Engineer: What surface of the target does the binder cover?

Analyst: The target is a STAS domain-containing protein from Oscillospiraceae. The binder lies across neighboring loops and a helix, where nonpolar side chains and exposed backbone sit among charged and polar groups. All structures and binding outcomes here are computational predictions, and none has been measured.

Engineer: The target sequence is: MINVELDSKKKAVKVTASGMLKADEVNSYLNELQEIVKKIDPSQYALIIDAREQKAIAPDALPCLEKALKLYTEIPFAKRFSVVLESAVAMQQVKRVGKDEVDQFIMVTSVEEVYKNL

The starting design, a 93-residue minibinder, is: SKFKVDKDELSPDMAKRLEKLLEKIEKFEVYEELGMALVILIEARSKAGKTGSKKAAEDADTAMDEISWIIDSSDDEELKKLKEEIEKLADDN

Computed backbone of the complex, before any changes:
């Protein structure tokens, strides 16, 4: 499951991912993210990826994950945060398809830590 | 092997069997994620059996679920047969 949430008060776009992911879930999420970004000036917003509960991604969805990672870095967010992914398998998948993109994220251990740094 | 097997955690026999299975999966596109999951599974099962750790048992269960997801989402019949070998190795631990 992937959820996208706009918080105008905290100037954040928050993505929460959990469980095993399919290609259609990633594609639907990307469309929703792009619609949300149209409503804001992304240079005034932080992107927060909370994937603590995310597990493995279907192998045929890895091109979609690669596209998502590129999109995260192409949209000019003020800051990019990732709450540390607990699944080592899922982390290996992310590194395989988007190592350079992941390096542009500030790694934190909780969402509370993000809000302290905004 | 690309993956480090913890020879302090695993018996020499289990470590050798794990390394052979890692060699069998090396030719597949999903090698890196599947190999990572396999090492986690086998080492976590060993730790859970020795210590009774709930976290190790949960880590093993998660790794097995992720292996199943990766393999069951593939169109590769050889990978689907290897899932049975993976389950047997985990059960022998």
């Amino acid at each position: 499951m992937i959820n996208v949430e706009l918080d105008s008060k905290k100037k954040a776009v928050k993505v929460t991912a959990s469980g095993m992911l399919k290609a259609d879930e990633v594609n639907s999420y990307l469309n929703e993210l792009q619609e949300i970004v149209k409503k804001i000036d992304p240079s005034q917003y932080a992107l927060i990826i909370d994937a603590r509960e995310q597990k493995a991604i279907a192998p045929d969805a890895l091109p979609c994950l690669e596209k998502a990672l590129k999109l995260y870095t192409e949209i000019p967010f003020a800051k990019r945060f990732s709450v540390v992914l607990e699944s080592a398998v899922a982390m290996q998948q992310v590194k395989r398809v988007g190592k350079d993109e992941v390096d542009q994220f500030i790694m934190v251990t909780s969402v509370e830590e993000v809000y302290k740094n905004l | 092997s690309k993956f480090k097997v913890d020879k302090d955690e695993l018996s020499p026999d289990m470590a050798k069997r794990l390394e052979k299975l890692l060699e069998k999966i090396e030719k597949f596109e999903v090698y890196e994620e599947l190999g990572m999951a396999l090492v986690i599974l086998i080492e976590a099962r060993s730790k859970a059996g020795k210590t009774g750790s709930k976290k190790a048992a949960e880590d093993a269960d998660t790794a097995m679920d992720e292996i199943s997801w990766i393999i069951d989402s593939s169109d590769d019949e050889e990978l689907k047969k290897l899932k049975e070998e993976i389950e047997k190795l985990a059960d022998d631990n």

How do they meet?

Analyst: Mainly through the binder's second and third helices. From the second, Glu32, Glu33 and Met36 meet the target helix bearing Ala88, Gln92, Gln93 and Arg96. From the third, Thr62, Glu66, Trp69, Ile70 and Ser73 cover the target's loops at Met20 to Lys22 and Lys55 to Ala58. This is our initial working design.

Engineer: Evaluate valine in place of the binder's Glu33.

Analyst: It probably underperforms the working design by a wide margin. Glu33 packs against target Gln93 and forms a salt bridge with Arg96, while the valine variant has no reliable predicted placement. A short, uncharged side chain cannot pair with arginine, which may explain the loss.

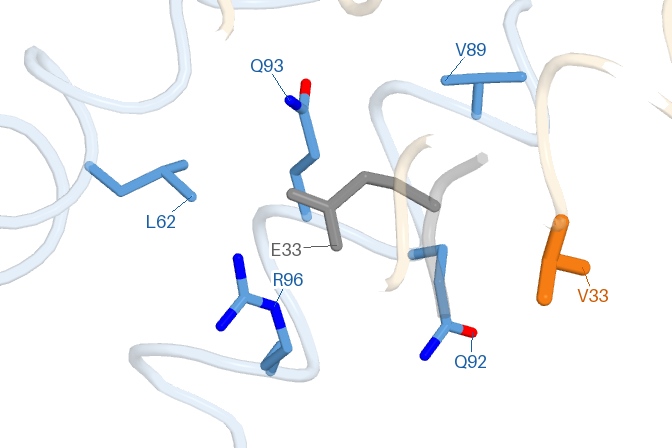
Valine in place of Glu33, overlaid on the earlier pose near target Gln93 and Arg96, with the old side chain gray, the new one orange and target residues blue. Throughout, dashed lines are the polar contacts of just the one model drawn; the text follows the consensus of the predictions, so the two can differ.

Engineer: Claim: a variant with serine in place of Glu33 and leucine in place of Asp65 binds about as well as the working design. True or false?

Analyst: False; it is predicted to bind far worse, and its position on the target is uncertain. Asp65 only grazes target Met20, whereas Glu33 supplies the salt bridge. Losing that charge again is a plausible cause, though leucine may contribute.

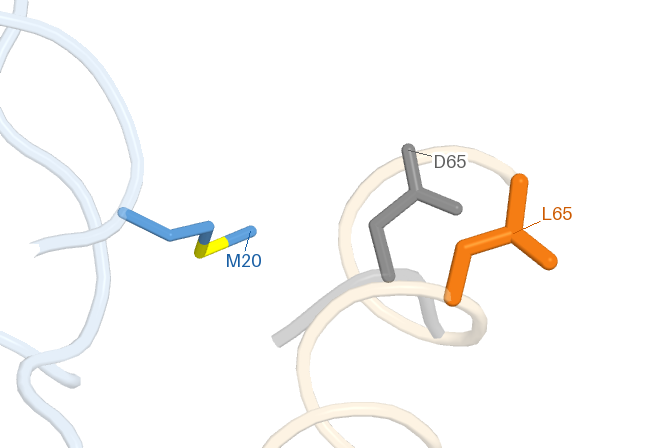
Leucine in place of Asp65, overlaid on the earlier pose beside target Met20.

Engineer: Is phenylalanine in place of Trp69 better, worse or the same?

Analyst: Better, by prediction. Tryptophan lies against target Met20, Leu21, Lys22, Ala56 and Ala58, and hydrogen bonds to the Ala56 backbone. Phenylalanine gives up that bond, keeps the packing and adds Ile57. Aromatic packing between these loops seems to matter more than the bond. This becomes the working design.

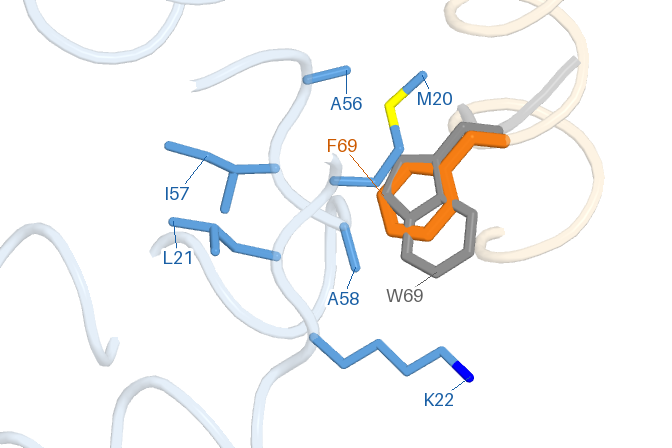
Phenylalanine in place of Trp69, among target Met20 to Lys22 and Ala56 to Ala58.

Engineer: Is aspartate in place of Glu29, with phenylalanine in place of Ile70, deleterious?

Analyst: No; the pair is predicted to be advantageous. Ile70 touches only target Ala56, while the larger ring also reaches Pro59 and Val89. Binder position 29, in a loop, loses a salt bridge to target Arg96, but Glu32 picks one up as it leaves Gln92. The binder's Ala37 and Ile40 gain packing on target Val89 and Ala88 respectively, and its Val30 leaves Pro59. Broader nonpolar contact may explain the gain, though neither replacement can be credited alone. Both carry forward.

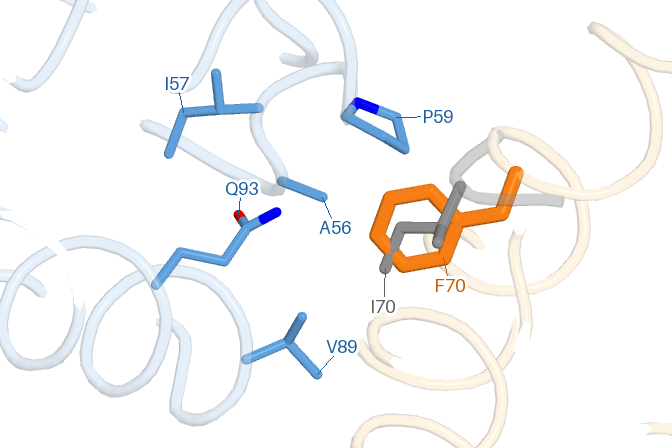
Phenylalanine in place of Ile70, near target Ala56, Pro59 and Val89.

Engineer: Assess whether lysine in place of Glu66 damages binding.

Analyst: It does; predicted binding suffers badly, and no dependable complex emerges. Glu66 sits against target Met20, Lys55, Ala56 and Val89, hydrogen bonding to Ser87 and the Ala56 backbone. Lysine cannot accept hydrogen bonds with its charged tip, and target Lys55 probably repels it.

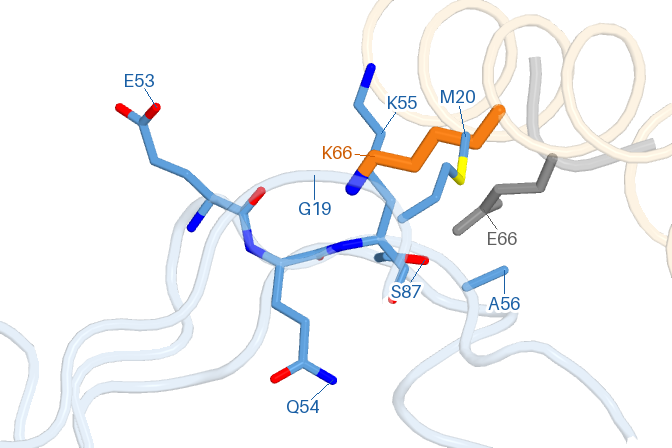
Lysine in place of Glu66, overlaid on the earlier pose near target Met20, Lys55, Ala56 and Ser87.

Engineer: Evaluate glycine in place of Asp65.

Analyst: It probably falls far short of the working design. Asp65 by now forms a salt bridge with target Lys55, whereas glycine just brushes Met20. The binder's Ala37 and Ile40 also lose their packing on the target helix, though Met36 gains Ala88. Besides removing a charge, glycine may loosen the third helix.

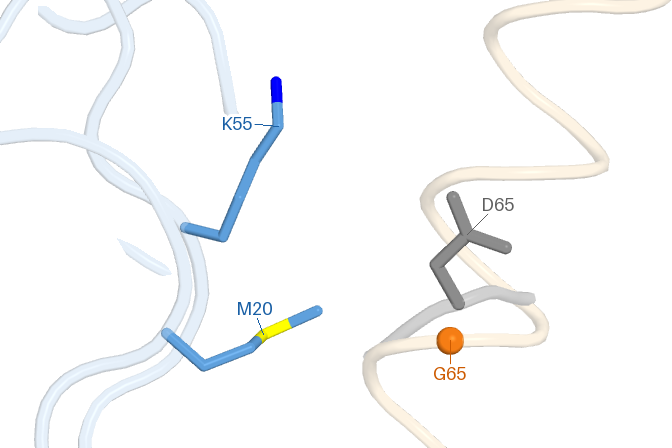
Glycine in place of Asp65, near target Met20 and Lys55.

Engineer: Claim: tyrosine in place of Glu66, tryptophan in place of Phe69 and isoleucine in place of Phe70 together leave binding about equal. True or false?

Analyst: False; the variant is predicted to bind better. Tyr66 keeps glutamate's packing on target Met20, Ala56 and Val89, trades Lys55 for Pro59, and hydrogen bonds to Gln93 and the Ile57 backbone instead of Ser87 and Ala56. Trp69 covers target Met20, Lys22 and Ala58 but loses Ala56, and Ile70 retains only Pro59.

Elsewhere, the binder's Lys55 and Asp59 gain hydrogen bonds to the backbone of target Glu86 and Ala88 respectively, and its Glu33 reaches Leu62. The binder's Asp65 loses its salt bridge and Ala37 its packing. Since positions 69 and 70 return to their starting residues, tyrosine is a tempting explanation, but it is not isolated here. All three carry forward.

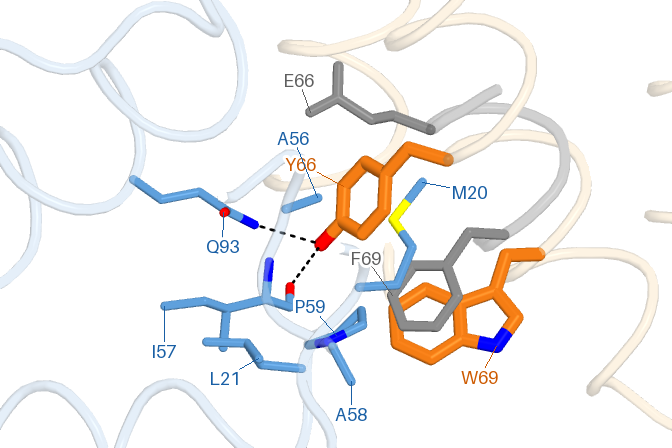
Tyrosine in place of Glu66 and tryptophan in place of Phe69, near target Met20, Ile57, Pro59 and Gln93.

Engineer: Is serine in place of Thr62 better, worse or the same?

Analyst: Worse, in the prediction. Threonine packs against target Lys55 and Val89, while serine makes no lasting contact, and the hydrogen bond from binder Asp59 to target Ala88 disappears. Threonine's extra methyl group likely helps seat this part of the helix.

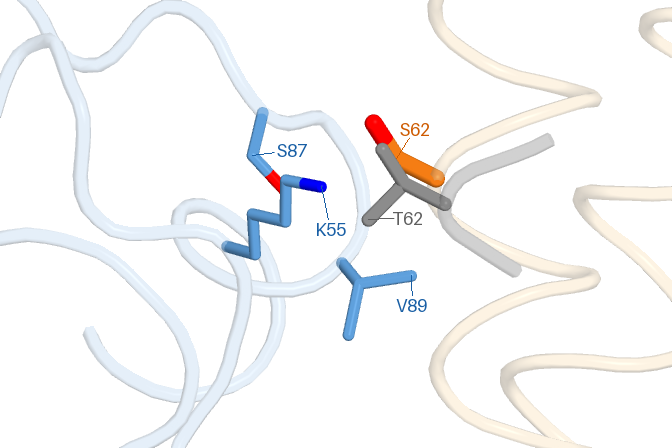
Serine in place of Thr62, near target Lys55, Ser87 and Val89.

Engineer: Is it deleterious to combine methionine in place of Ile40, tryptophan in place of Tyr66 and threonine in place of Ile70?

Analyst: Yes, severely so by prediction, with no trustworthy binding arrangement. Ile40 covers target Ala88 and Val89, and Ile70 covers Pro59. Methionine is more flexible, threonine more polar, and tryptophan bulkier than tyrosine and without its hydroxyl. Any of these could spoil the fit.

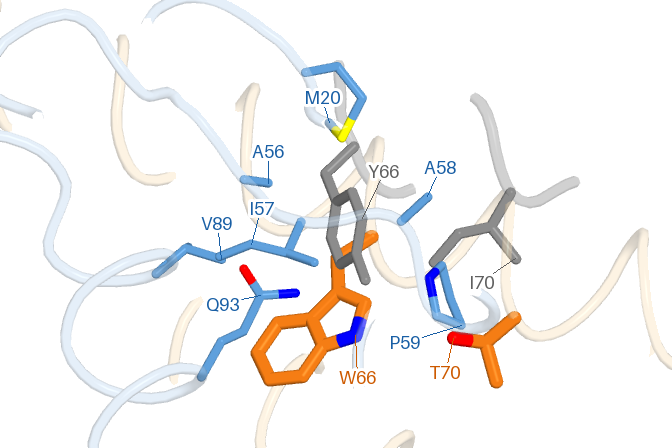
Tryptophan in place of Tyr66 and threonine in place of Ile70, near target Ile57, Pro59 and Gln93.

Engineer: Assess whether methionine in place of the binder's Lys55, glutamate in place of Asp59 and leucine in place of Ile70 damage binding.

Analyst: They do; predicted binding drops sharply. Methionine loses lysine's hydrogen bond to the target Glu86 backbone. Glutamate keeps the bond to target Ala88 but not the packing, and leucine still touches Pro59. Binder Thr62 leaves target Val89 and Tyr66 leaves Pro59, although Glu32 gains contact with Arg96. The third helix may sit less snugly, but the blame cannot be divided.

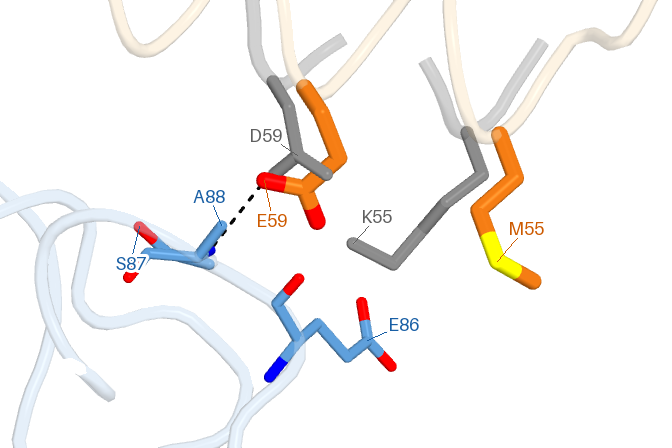
Glutamate in place of Asp59 and methionine in place of binder Lys55, beside target Glu86, Ser87 and Ala88.

Engineer: Evaluate isoleucine in place of Asp59, valine in place of Tyr66 and tyrosine in place of Trp69.

Analyst: The variant probably underperforms by a long way, and it cannot be placed with confidence. Isoleucine cannot make aspartate's hydrogen bond to target Ala88, and valine lacks tyrosine's reach and hydroxyl. Position 69 stays aromatic, so the other replacements are likelier suspects, though that is unproven.

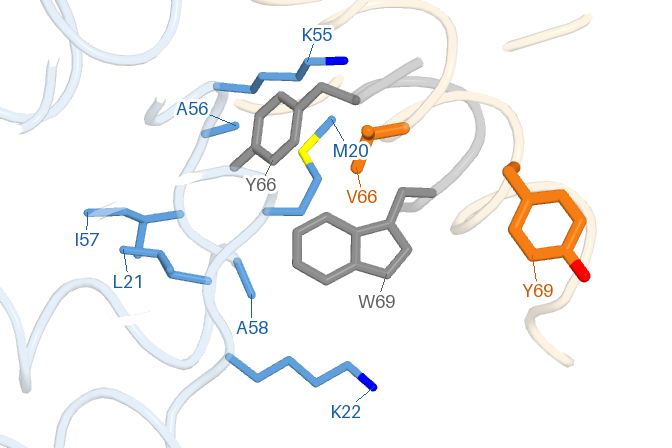
Tyrosine in place of Trp69 and valine in place of Tyr66, overlaid on the earlier pose near target Met20, Lys22, Ala56 and Ala58.

Engineer: Claim: leucine in place of Ile40, arginine in place of the binder's Lys55 and glycine in place of Ala63 leave binding about equal. True or false?

Analyst: False; predicted binding is much worse, with no convincing pose. Leucine and arginine preserve chemical character but change the shapes that meet target Ala88, Val89 and Glu86. Ala63 hardly touches target Val89, yet glycine could weaken its helix. The contacts do not single out a cause.

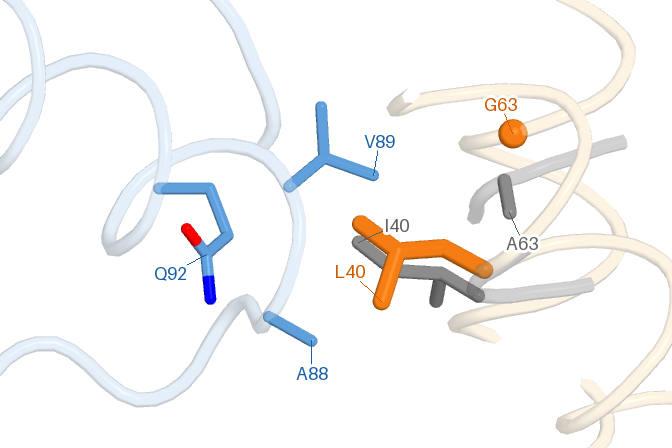
Leucine in place of Ile40 and glycine in place of Ala63, near target Ala88, Val89 and Gln92.

Engineer: Is a variant with arginine in place of Glu33, leucine in place of Ala63 and histidine in place of Tyr66 better, worse or the same?

Analyst: Far worse, by prediction, and its docking is unresolved. Glu33 now packs on target Pro59 and Leu62, hydrogen bonds to Gln93 and pairs with Arg96, which would likely repel arginine. Leucine might crowd target Val89, and histidine may be too short for tyrosine's hydrogen bonds.

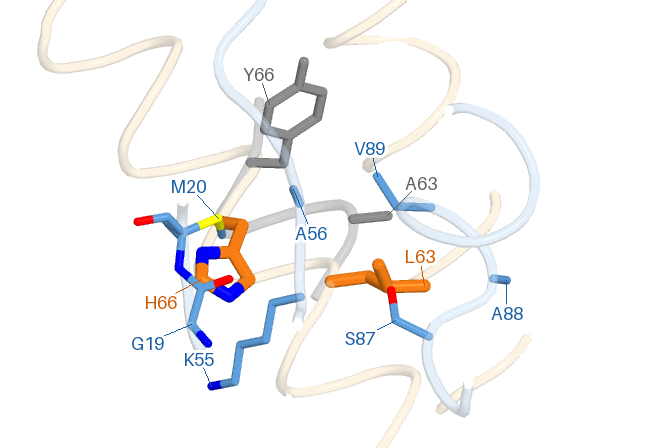
Histidine in place of Tyr66 and leucine in place of Ala63, overlaid on the earlier pose near target Met20, Ala56 and Val89.

Engineer: Are valine in place of Ile40, tyrosine in place of Asp59 and alanine in place of Asp65 deleterious together?

Analyst: Yes, strongly so in the model, which finds no secure placement. Valine shortens the side chain covering target Ala88 and Val89, and tyrosine puts a bulky ring where aspartate meets the Ala88 backbone. Asp65 now only skims target Met20, so its loss seems a less direct cause.

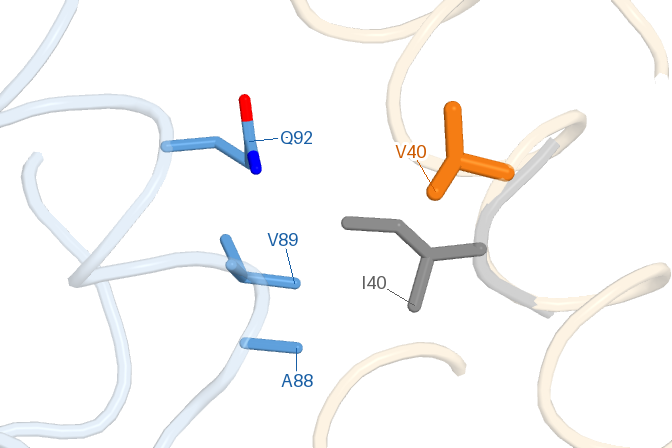
Valine in place of Ile40, overlaid on the earlier pose near target Ala88, Val89 and Gln92.

Engineer: Assess whether phenylalanine in place of Met36 damages binding.

Analyst: It doesn't; predicted binding is about the same. Methionine rests on target Val89 and Gln92, and phenylalanine on Gln92 and Arg96. Binder Val30 gains target Pro59 while Thr62 loses Val89. These exchanges seem to cancel, and the working design keeps methionine.

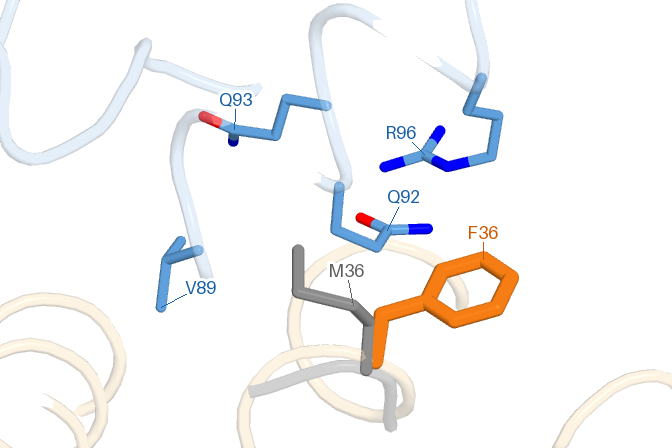
Phenylalanine in place of Met36, near target Val89, Gln92 and Arg96.

Engineer: Evaluate valine in place of Ile40 with phenylalanine in place of Tyr66.

Analyst: It probably performs far below the working design. Phenylalanine keeps all of tyrosine's packing partners but, lacking the hydroxyl, loses the hydrogen bonds to target Ile57 and Gln93. Valine keeps target Val89 but loses Ala88. This suggests the hydroxyl matters, although the shorter side chain at 40 could share or carry the blame.

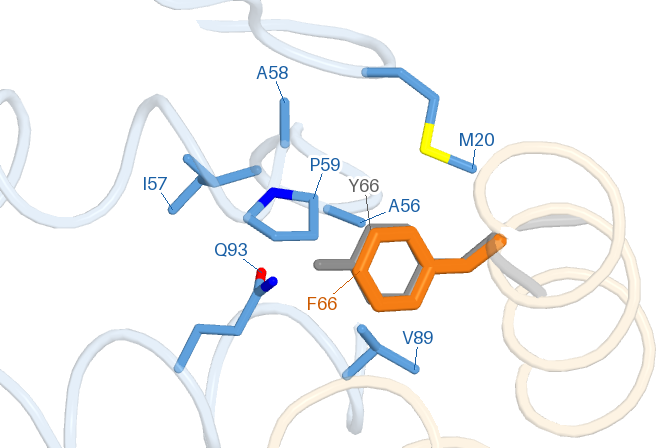
Phenylalanine in place of Tyr66, near target Ile57, Pro59, Val89 and Gln93.

Engineer: Which design is best overall?

Analyst: The one with aspartate in place of Glu29 and tyrosine in place of Glu66. Its modelled interface is confident, and it is predicted to bind far better than the start.

Its sequence is: SKFKVDKDELSPDMAKRLEKLLEKIEKFDVYEELGMALVILIEARSKAGKTGSKKAAEDADTAMDYISWIIDSSDDEELKKLKEEIEKLADDN

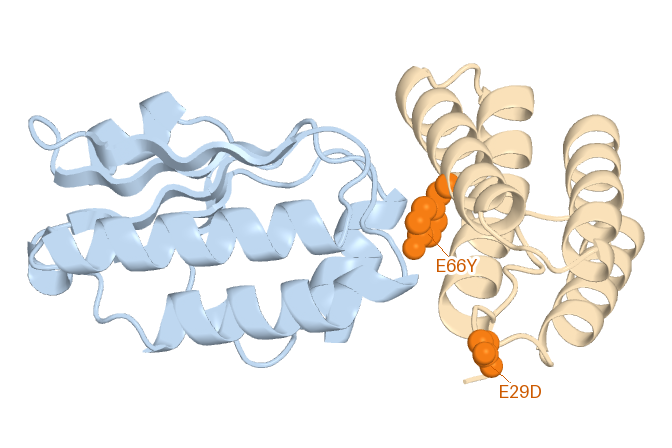
The final complex, with the target pale blue, the binder pale orange and side chains that differ from the start as orange spheres.

Engineer: What does this target want from a binder?

Analyst: The predictions favor tyrosine at binder position 66, with its ring against target Met20, Ala56, Pro59 and Val89 and its hydroxyl reaching Gln93 and the Ile57 backbone. They favor glutamate at 33 facing target Arg96, threonine at 62 against target Lys55 and Val89, and an aromatic ring at 69 over target Met20, Lys22 and Ala58. Position 36 accepts methionine or phenylalanine.

With evidence only from combined replacements, they also favor nonpolar packing from Ile40 and Ile70, and hydrogen bonds from the binder's Lys55 and Asp59 to the target backbone at Glu86 and Ala88. They argue against removing the negative charge at 33, putting lysine at 66, trimming 62 to serine, or introducing glycine into the third helix.